The target was a stress-response A/B barrel domain-containing protein from Pseudomonadota, possibly a single domain of it.

Target sequence: MMQHVVMFRRLPHVVADPAREAALVERMRGLDREIDFIRAWRVSANELDRPICWDYLLEATFDDAAAVARYLPHPAHQALIAELKTYFEWVACDYTR

Starting design: MSEEEFKEKFLEVMQFMYENGIDPGVDASIALEYFVKYFGLSDEERKELEEEFEKVYKQFFKDNF

Backbone model:
Amino acid sequence: MMQHVVMFRRLPHVVADPAREAALVERMRGLDREIDFIRAWRVSANELDRPICWDYLLEATFDDAAAVARYLPHPAHQALIAELKTYFEWVACDYTR
Amino acid sequence: MSEEEFKEKFLEVMQFMYENGIDPGVDASIALEYFVKYFGLSDEERKELEEEFEKVYKQFFKDNF
């Protein structure tokens, strides 16, 4: 199965707003309820204060690379990206397990 | 058309496909066919887009998680 792992980091100059961030993270956590072919979906907050650590981790499971390709343009995913891109940058790794 | 205009139109097509039970992520050629249908493009307009559409489609999502 295809694993989709993403780390998120707050953009520089984003003013802290814990309520806004909590709402954004909850929207991120809920995406698998809107996209029914996602097999597993988990968002975790970074817990250690180290310079190399990013702020959040997404761990997702899809059937294969084609399922990831279906997910990318999905309207629910695009709506989430449109909101997150103001506040976060991200890096990803996709691999078969 | 401009990159910004393309993005706006592309998102409209994705929403239309989703509302009609059609998988918007199947591949670029299927997305192009729905783009043509949704905006009523002529055969000539379709032909102009066809050669670049796959590149623009992939480029549009290159930085998406």

The starting design was a helical minibinder of 65 residues with no reliable placement on the target. All structures were computed, and each outcome came from comparing predicted interfaces, not from measurement. Every variant was built on the baseline, the best design up to that point, and all swaps were in the binder.

## Variant 1

Y18E, P24F and G25Q were predicted to be unfavorable for binding. They exchanged a helix 1 aromatic for an acid and replaced the proline and glycine of the following loop. Neither design docked convincingly, so contacts could not explain the decline. The starting design remained the baseline.

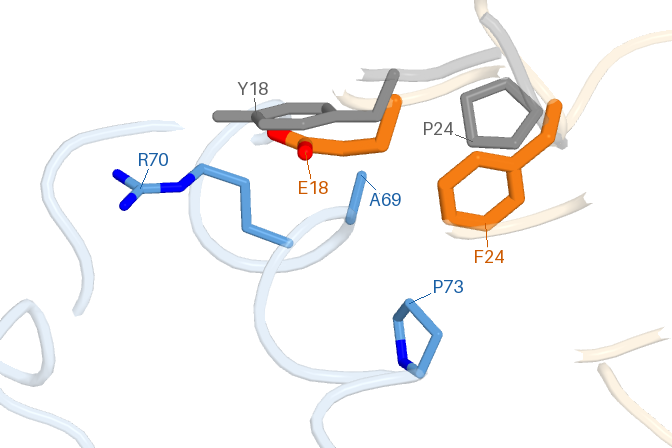
Y18E and P24F near target A69, R70 and P73, with the old binder overlaid on the new pose, old side chains in gray, new in orange and target residues in blue. Here and below, any dashes link polar atoms that lie close in one sampled model; the discussion ignores those that don't recur across predictions.

## Variant 2

With Q15N and F60V, predicted affinity was far higher than the baseline's. A defined pose appeared: N15 in helix 1 hydrogen-bonded to the backbone of target P73, while V60 in helix 3 rested against the same proline. Both side chains were smaller than before, which may have let the helices close around it, though neither swap was tested alone. This became the baseline.

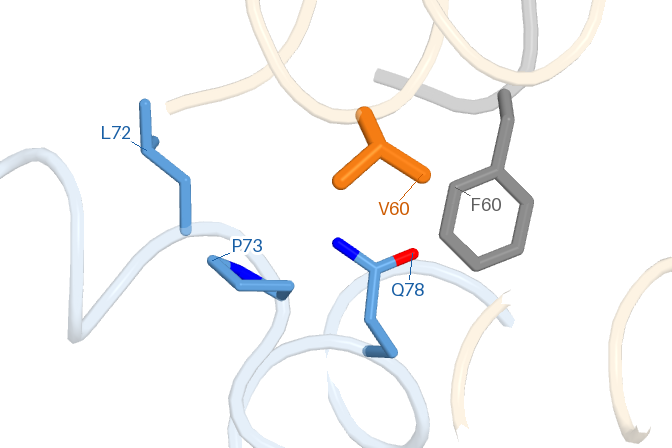
F60V beside target L72, P73 and Q78, with the old binder overlaid on the new pose.

## Variant 3

Owing to K7D, N64Q and F65P, the modelled complex weakened greatly. In helix 1, K7 had hydrogen-bonded to target Q78, whereas the shorter, acidic D7 found no lasting partner. In the tail, Q64 kept the contact with target I81 and added a bond to Q78. P65 retained target V6, F8, I81 and W90 but lost others that phenylalanine had reached, including L58, L80 and L84. Binder L11 and M14 also left target P73, suggesting that helix 1 had slipped. The swaps were discarded.

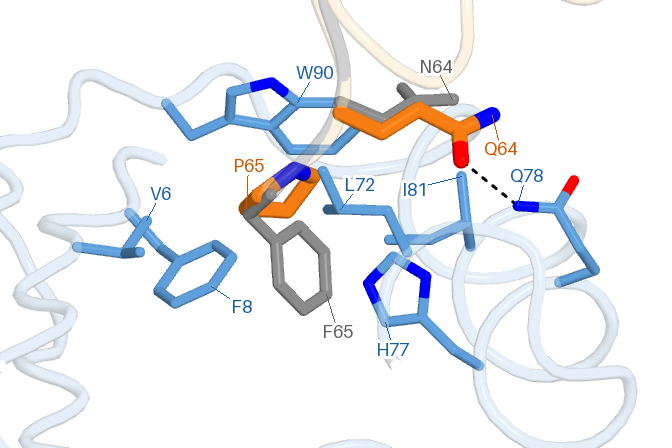
F65P and N64Q among target V6, F8, H77, Q78, I81 and W90.

## Variant 4

Y18F, Y38K and F65P were computed to be highly unfavorable for binding. The binder no longer settled in one place. Y18 had lain against target A69, R70 and P73, and F65 had filled a hydrophobic pocket. Y38 in helix 2 had no regular target contact, so any harm from lysine there was probably indirect. The baseline stood.

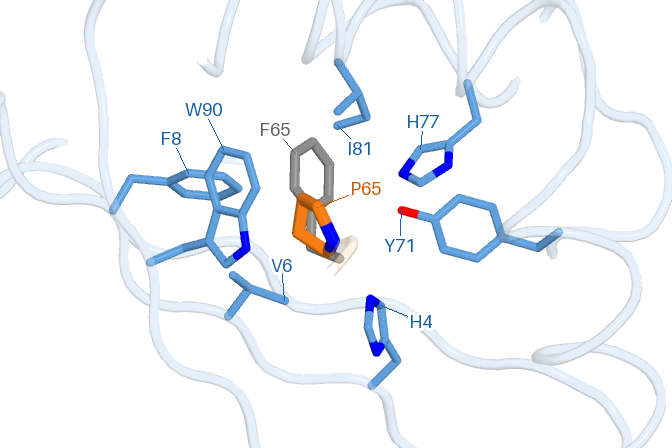
F65P with target H4, V6, F8, Y71, H77, I81 and W90.

## Variant 5

For F61L, N64R and F65W, expected affinity fell far below the baseline. The pose became uncertain. F61 in helix 3 had covered target L72 and P73, and N64 had leaned on target I81. Leucine offered less surface, while arginine and tryptophan may have crowded the tail's pocket. Nothing was kept.

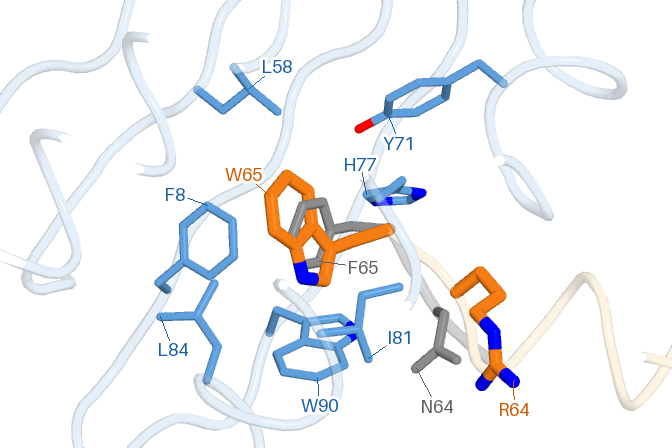
F65W and N64R near target F8, L58, H77, I81, L84 and W90.

## Variant 6

With Y18F, A28K and F65P, the predicted complex strengthened. F18 gave up tyrosine's hydrogen bond to the target A69 backbone but still covered A69, R70 and P73. P65 sat against target V6, F8, I81 and W90, preserving backbone bonds to Y71 and H77, and binder N64 gained a bond to target Q78. Position 28 in helix 2 stayed out of the interface.

The only difference from variant 4 was A28K in place of Y38K. The earlier loss therefore seemed to reflect helix 2, for reasons the contacts did not reveal. All three swaps were carried forward.

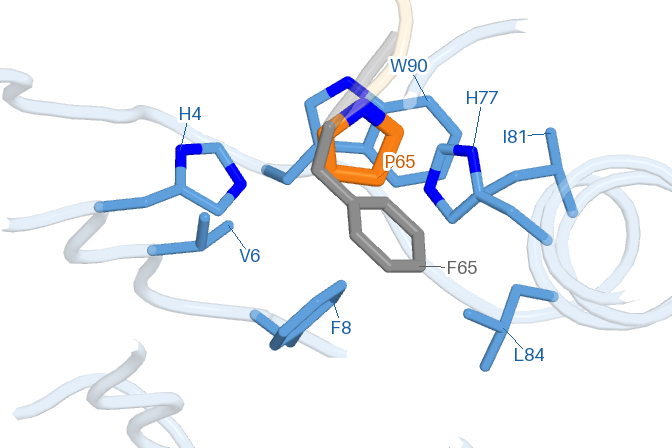
F65P among target H4, V6, F8, H77, I81, L84 and W90.

## Variant 7

K7F, D23E and F61L were predicted to be strongly detrimental to binding. F7 traded the hydrogen bond to target Q78 for packing on Q78 and A82, and removed a positive charge near target K85. Loop residue 23, previously just grazing target A66 and A69, formed a salt bridge with R70. However, L61 shifted from target P73 to L72, and binder L11, M14 and N15 all lost P73. That lost grip probably outweighed the gains, and the baseline was retained.

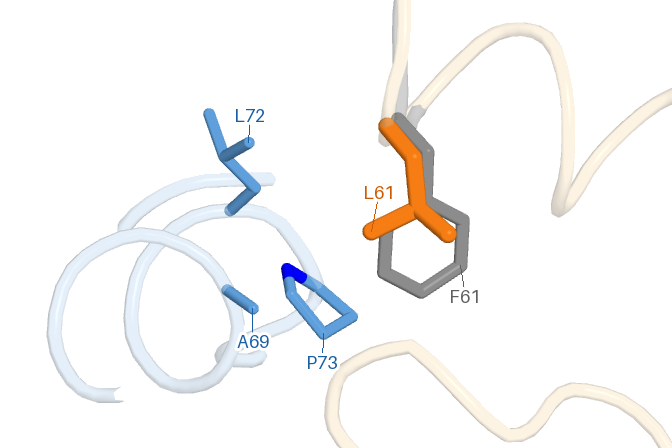
F61L beside target A69, L72 and P73.

## Variant 8

K55E, D63G and N64Q gave higher predicted affinity than the baseline. Position 55 in helix 3 remained clear of the target. G63 kept the bond to target W90, a backbone interaction that needed no side chain. The longer Q64 held target Q78 while also reaching I81. That added packing was a plausible contributor, although N64Q had also been part of the loss in variant 3. The three swaps entered the baseline together.

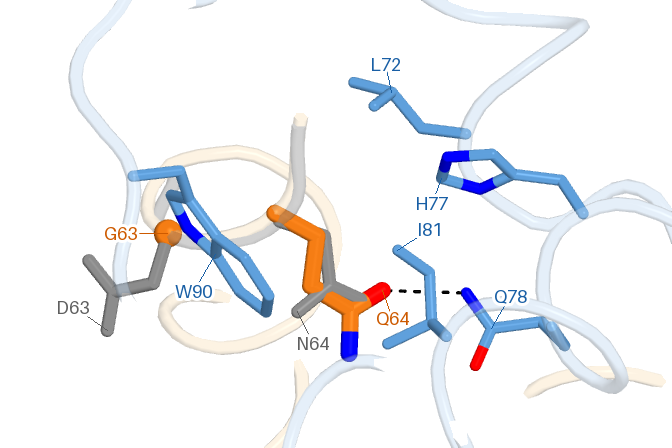
N64Q and D63G near target L72, H77, Q78, I81 and W90.

## Variant 9

Owing to N15F and F18Y, the computed complex became much weaker. F15 lay against target H74 and P75 but could not make asparagine's hydrogen bond to the P73 backbone. Y18 touched only target R70, giving up A69 and P73. Since tyrosine had fitted here in variant 2, the bulky ring at 15 was the likelier cause. Neither swap was kept.

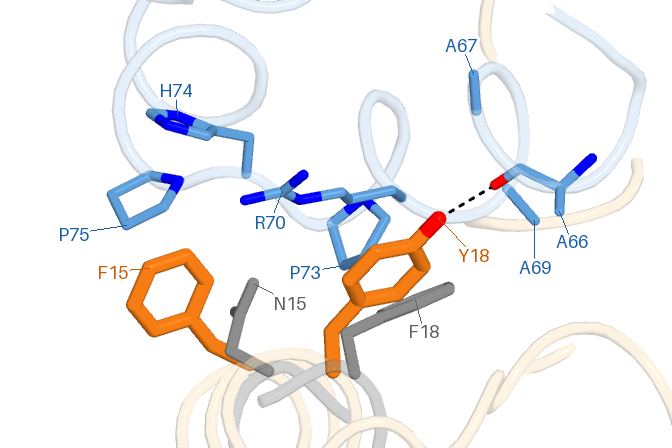
F18Y and N15F along target A69, R70, P73, H74 and P75.

## Variant 10

N15D, V60Q and F61Y were expected to be very unfavorable for binding. No dependable pose remained. Aspartate lacked the amide that let N15 donate a bond to the target P73 backbone, and the other swaps brought polar groups to the nonpolar patch at target L72 and P73. Any of these could have mattered. The baseline was unchanged.

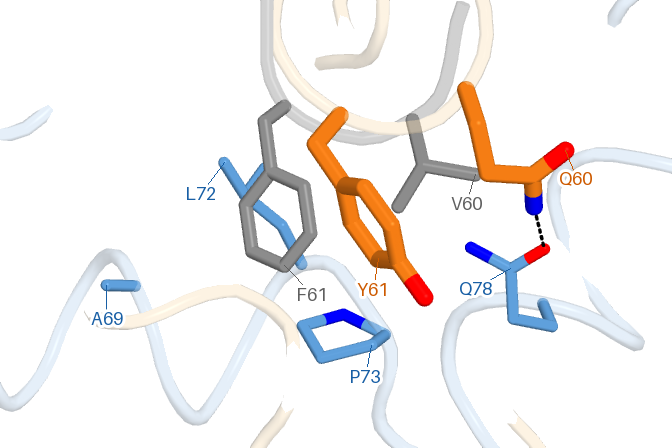
F61Y and V60Q near target A69, L72, P73 and Q78.

## Variant 11

With K7Q, L11I and D23F, modelled affinity was far lower than the baseline's. Q7 only brushed target Q78, losing lysine's hydrogen bond. I11 touched target P73 and Q78 as leucine had, and F23 added packing on target A66 and A69. These modest changes did not readily account for so large a drop. The variant was set aside.

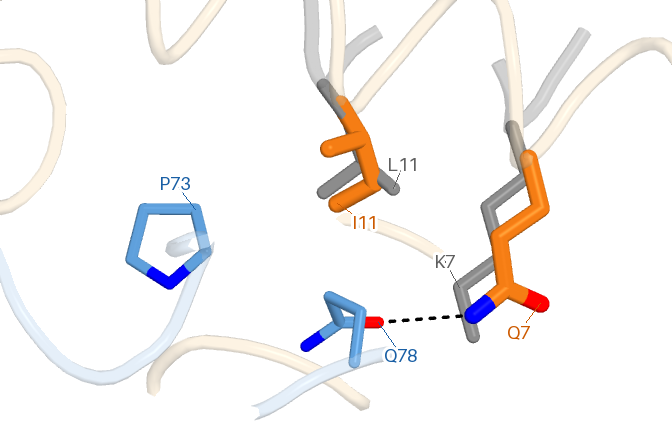
L11I and K7Q beside target P73 and Q78.

## Variant 12

F18H, D23A and G63A weakened the predicted complex substantially. The smaller, more polar H18 kept target R70 but lost A69 and P73, perhaps the main cost. A23 lost its faint contact with target A66 and A69, while A63 preserved the backbone bond to target W90. The baseline stayed.

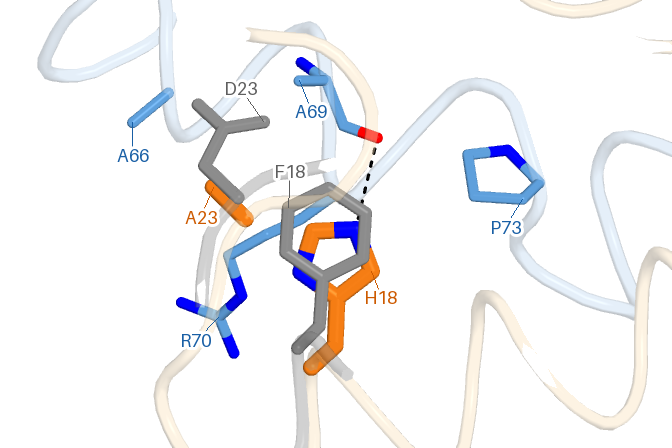
F18H and D23A near target A66, A69, R70 and P73.

## Variant 13

N15F, F18Y and Q64S were computed to be highly unfavorable for binding. This time Y18 covered target A69, R70 and P73 and bonded to the backbone of the first two. S64 still bonded to target Q78 but no longer reached I81. F15 spread over target P73, H74 and P75 without asparagine's hydrogen bond. A loss even with Y18 well seated again pointed toward position 15. The swaps were dropped.

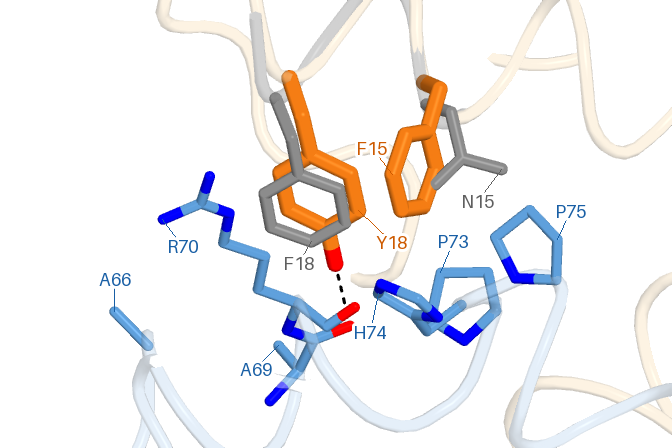
F18Y and N15F against target A69, R70, P73, H74 and P75.

## Variant 14

For D23F and F61L, predicted affinity was far below the baseline. The binder lost its defined placement. F23 had been compatible with a pose in variant 11, whereas every variant carrying L61 had fared much worse. This suggested that the F61 ring against target P73 mattered, though F61L was never isolated. The baseline held.

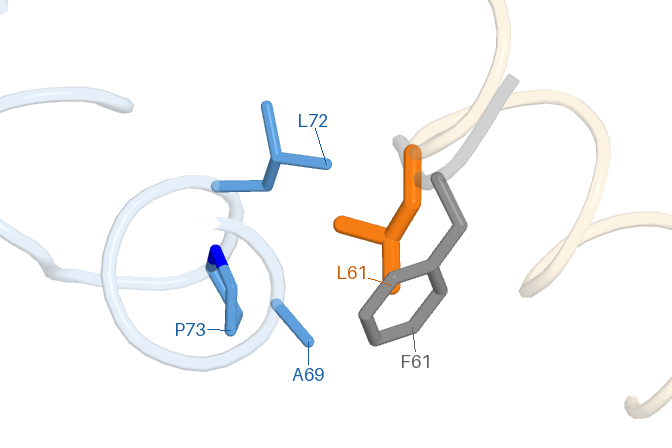
F61L near target A69, L72 and P73.

## Variant 15

Owing to L11R, V60W and Q64V, the modelled complex weakened sharply. Its pose was unresolved. Arginine put a charge where L11 had met target P73 and Q78, and valine could not reproduce the Q64 hydrogen bond to target Q78. Tryptophan restored bulk at 60, possibly too much beside target L72 and P73. None was adopted.

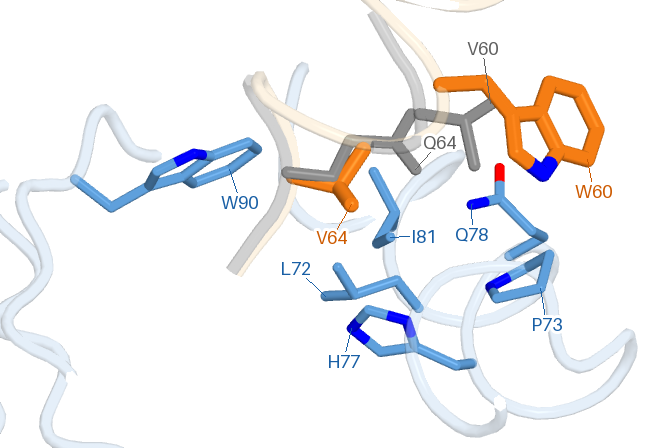
Q64V and V60W near target L72, P73, Q78, I81 and W90.

## Variant 16

N15V, V60I and P65V were predicted to be strongly unfavorable for binding. Docking was again uncertain. V15 could not hydrogen-bond to target P73 through its side chain, I60 added bulk beside that proline, and V65 removed the rigid ring from the pocket at target V6, F8 and W90. The effects could not be separated, and the baseline remained.

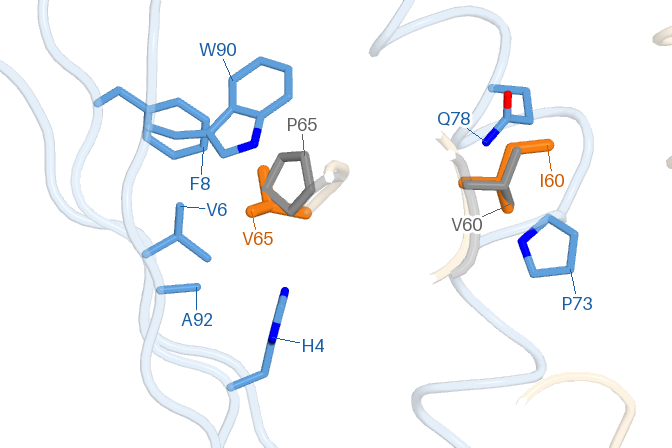
P65V and V60I near target V6, F8, P73, Q78 and W90.

## Variant 17

With E19D, G25S and E33D, expected affinity rose above the baseline. E19 in helix 1 had lacked a consistent partner, but the shorter D19 formed a salt bridge with target R70. Loop residue 25 still only skimmed target A69, and position 33 in helix 2 stayed out of contact. The salt bridge was the most evident explanation, though untested alone. All three swaps were kept.

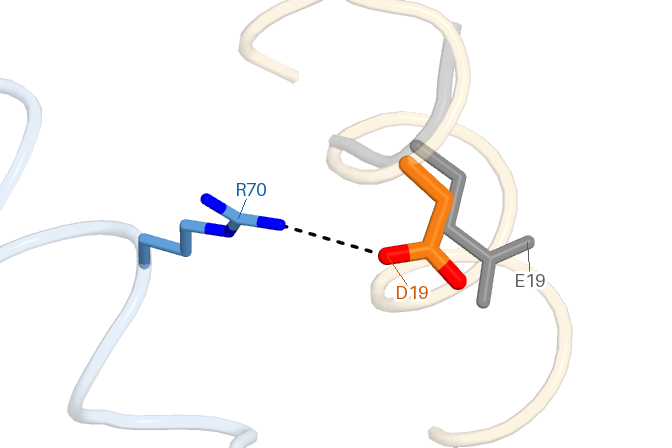
E19D beside target R70.

## The best design and what the target favors

Variant 17 was the best overall, with a confidently modelled interface and far better predicted binding than the start. It carried Q15N, Y18F, E19D, G25S, A28K, E33D, K55E, F60V, D63G, N64Q and F65P.

Final design: MSEEEFKEKFLEVMNFMFDNGIDPSVDKSIALDYFVKYFGLSDEERKELEEEFEEVYKQVFKGQP

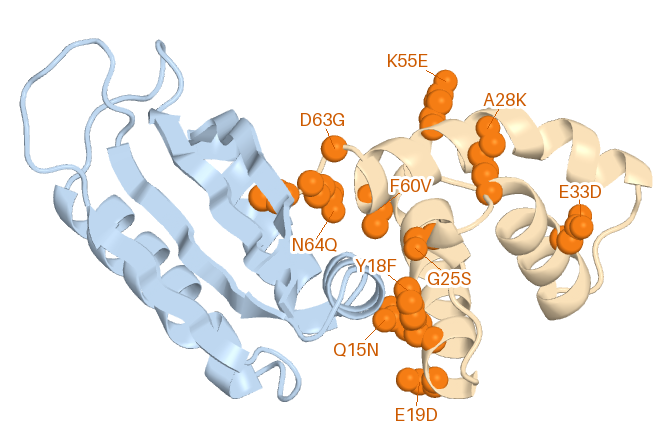
The whole final complex, with the target in pale blue, the binder in pale orange and side chains that differ from the start as orange spheres.

The predictions favored enclosing target P73 with nonpolar binder residues L11, M14, F18, V60 and F61, plus a small hydrogen-bond donor, N15, for its backbone. An aromatic ring suited position 18, covering target A69 and R70, and a short acid at 19 paired with R70. In the tail, they favored a backbone bond from G63 to target W90, an amide at 64 spanning target Q78 and I81, and a nonpolar ring at 65 against target V6, F8, I81 and W90, with backbone bonds to Y71 and H77.

They disfavored variants that replaced N15, put large or polar side chains at 60, replaced F61, or placed histidine at 18. All replacements of K7 also came in losing variants, despite its closeness to the like-charged target K85. Because swaps always came in groups, these preferences were inferences, and added contacts elsewhere did not make up for a loosened hold on target P73.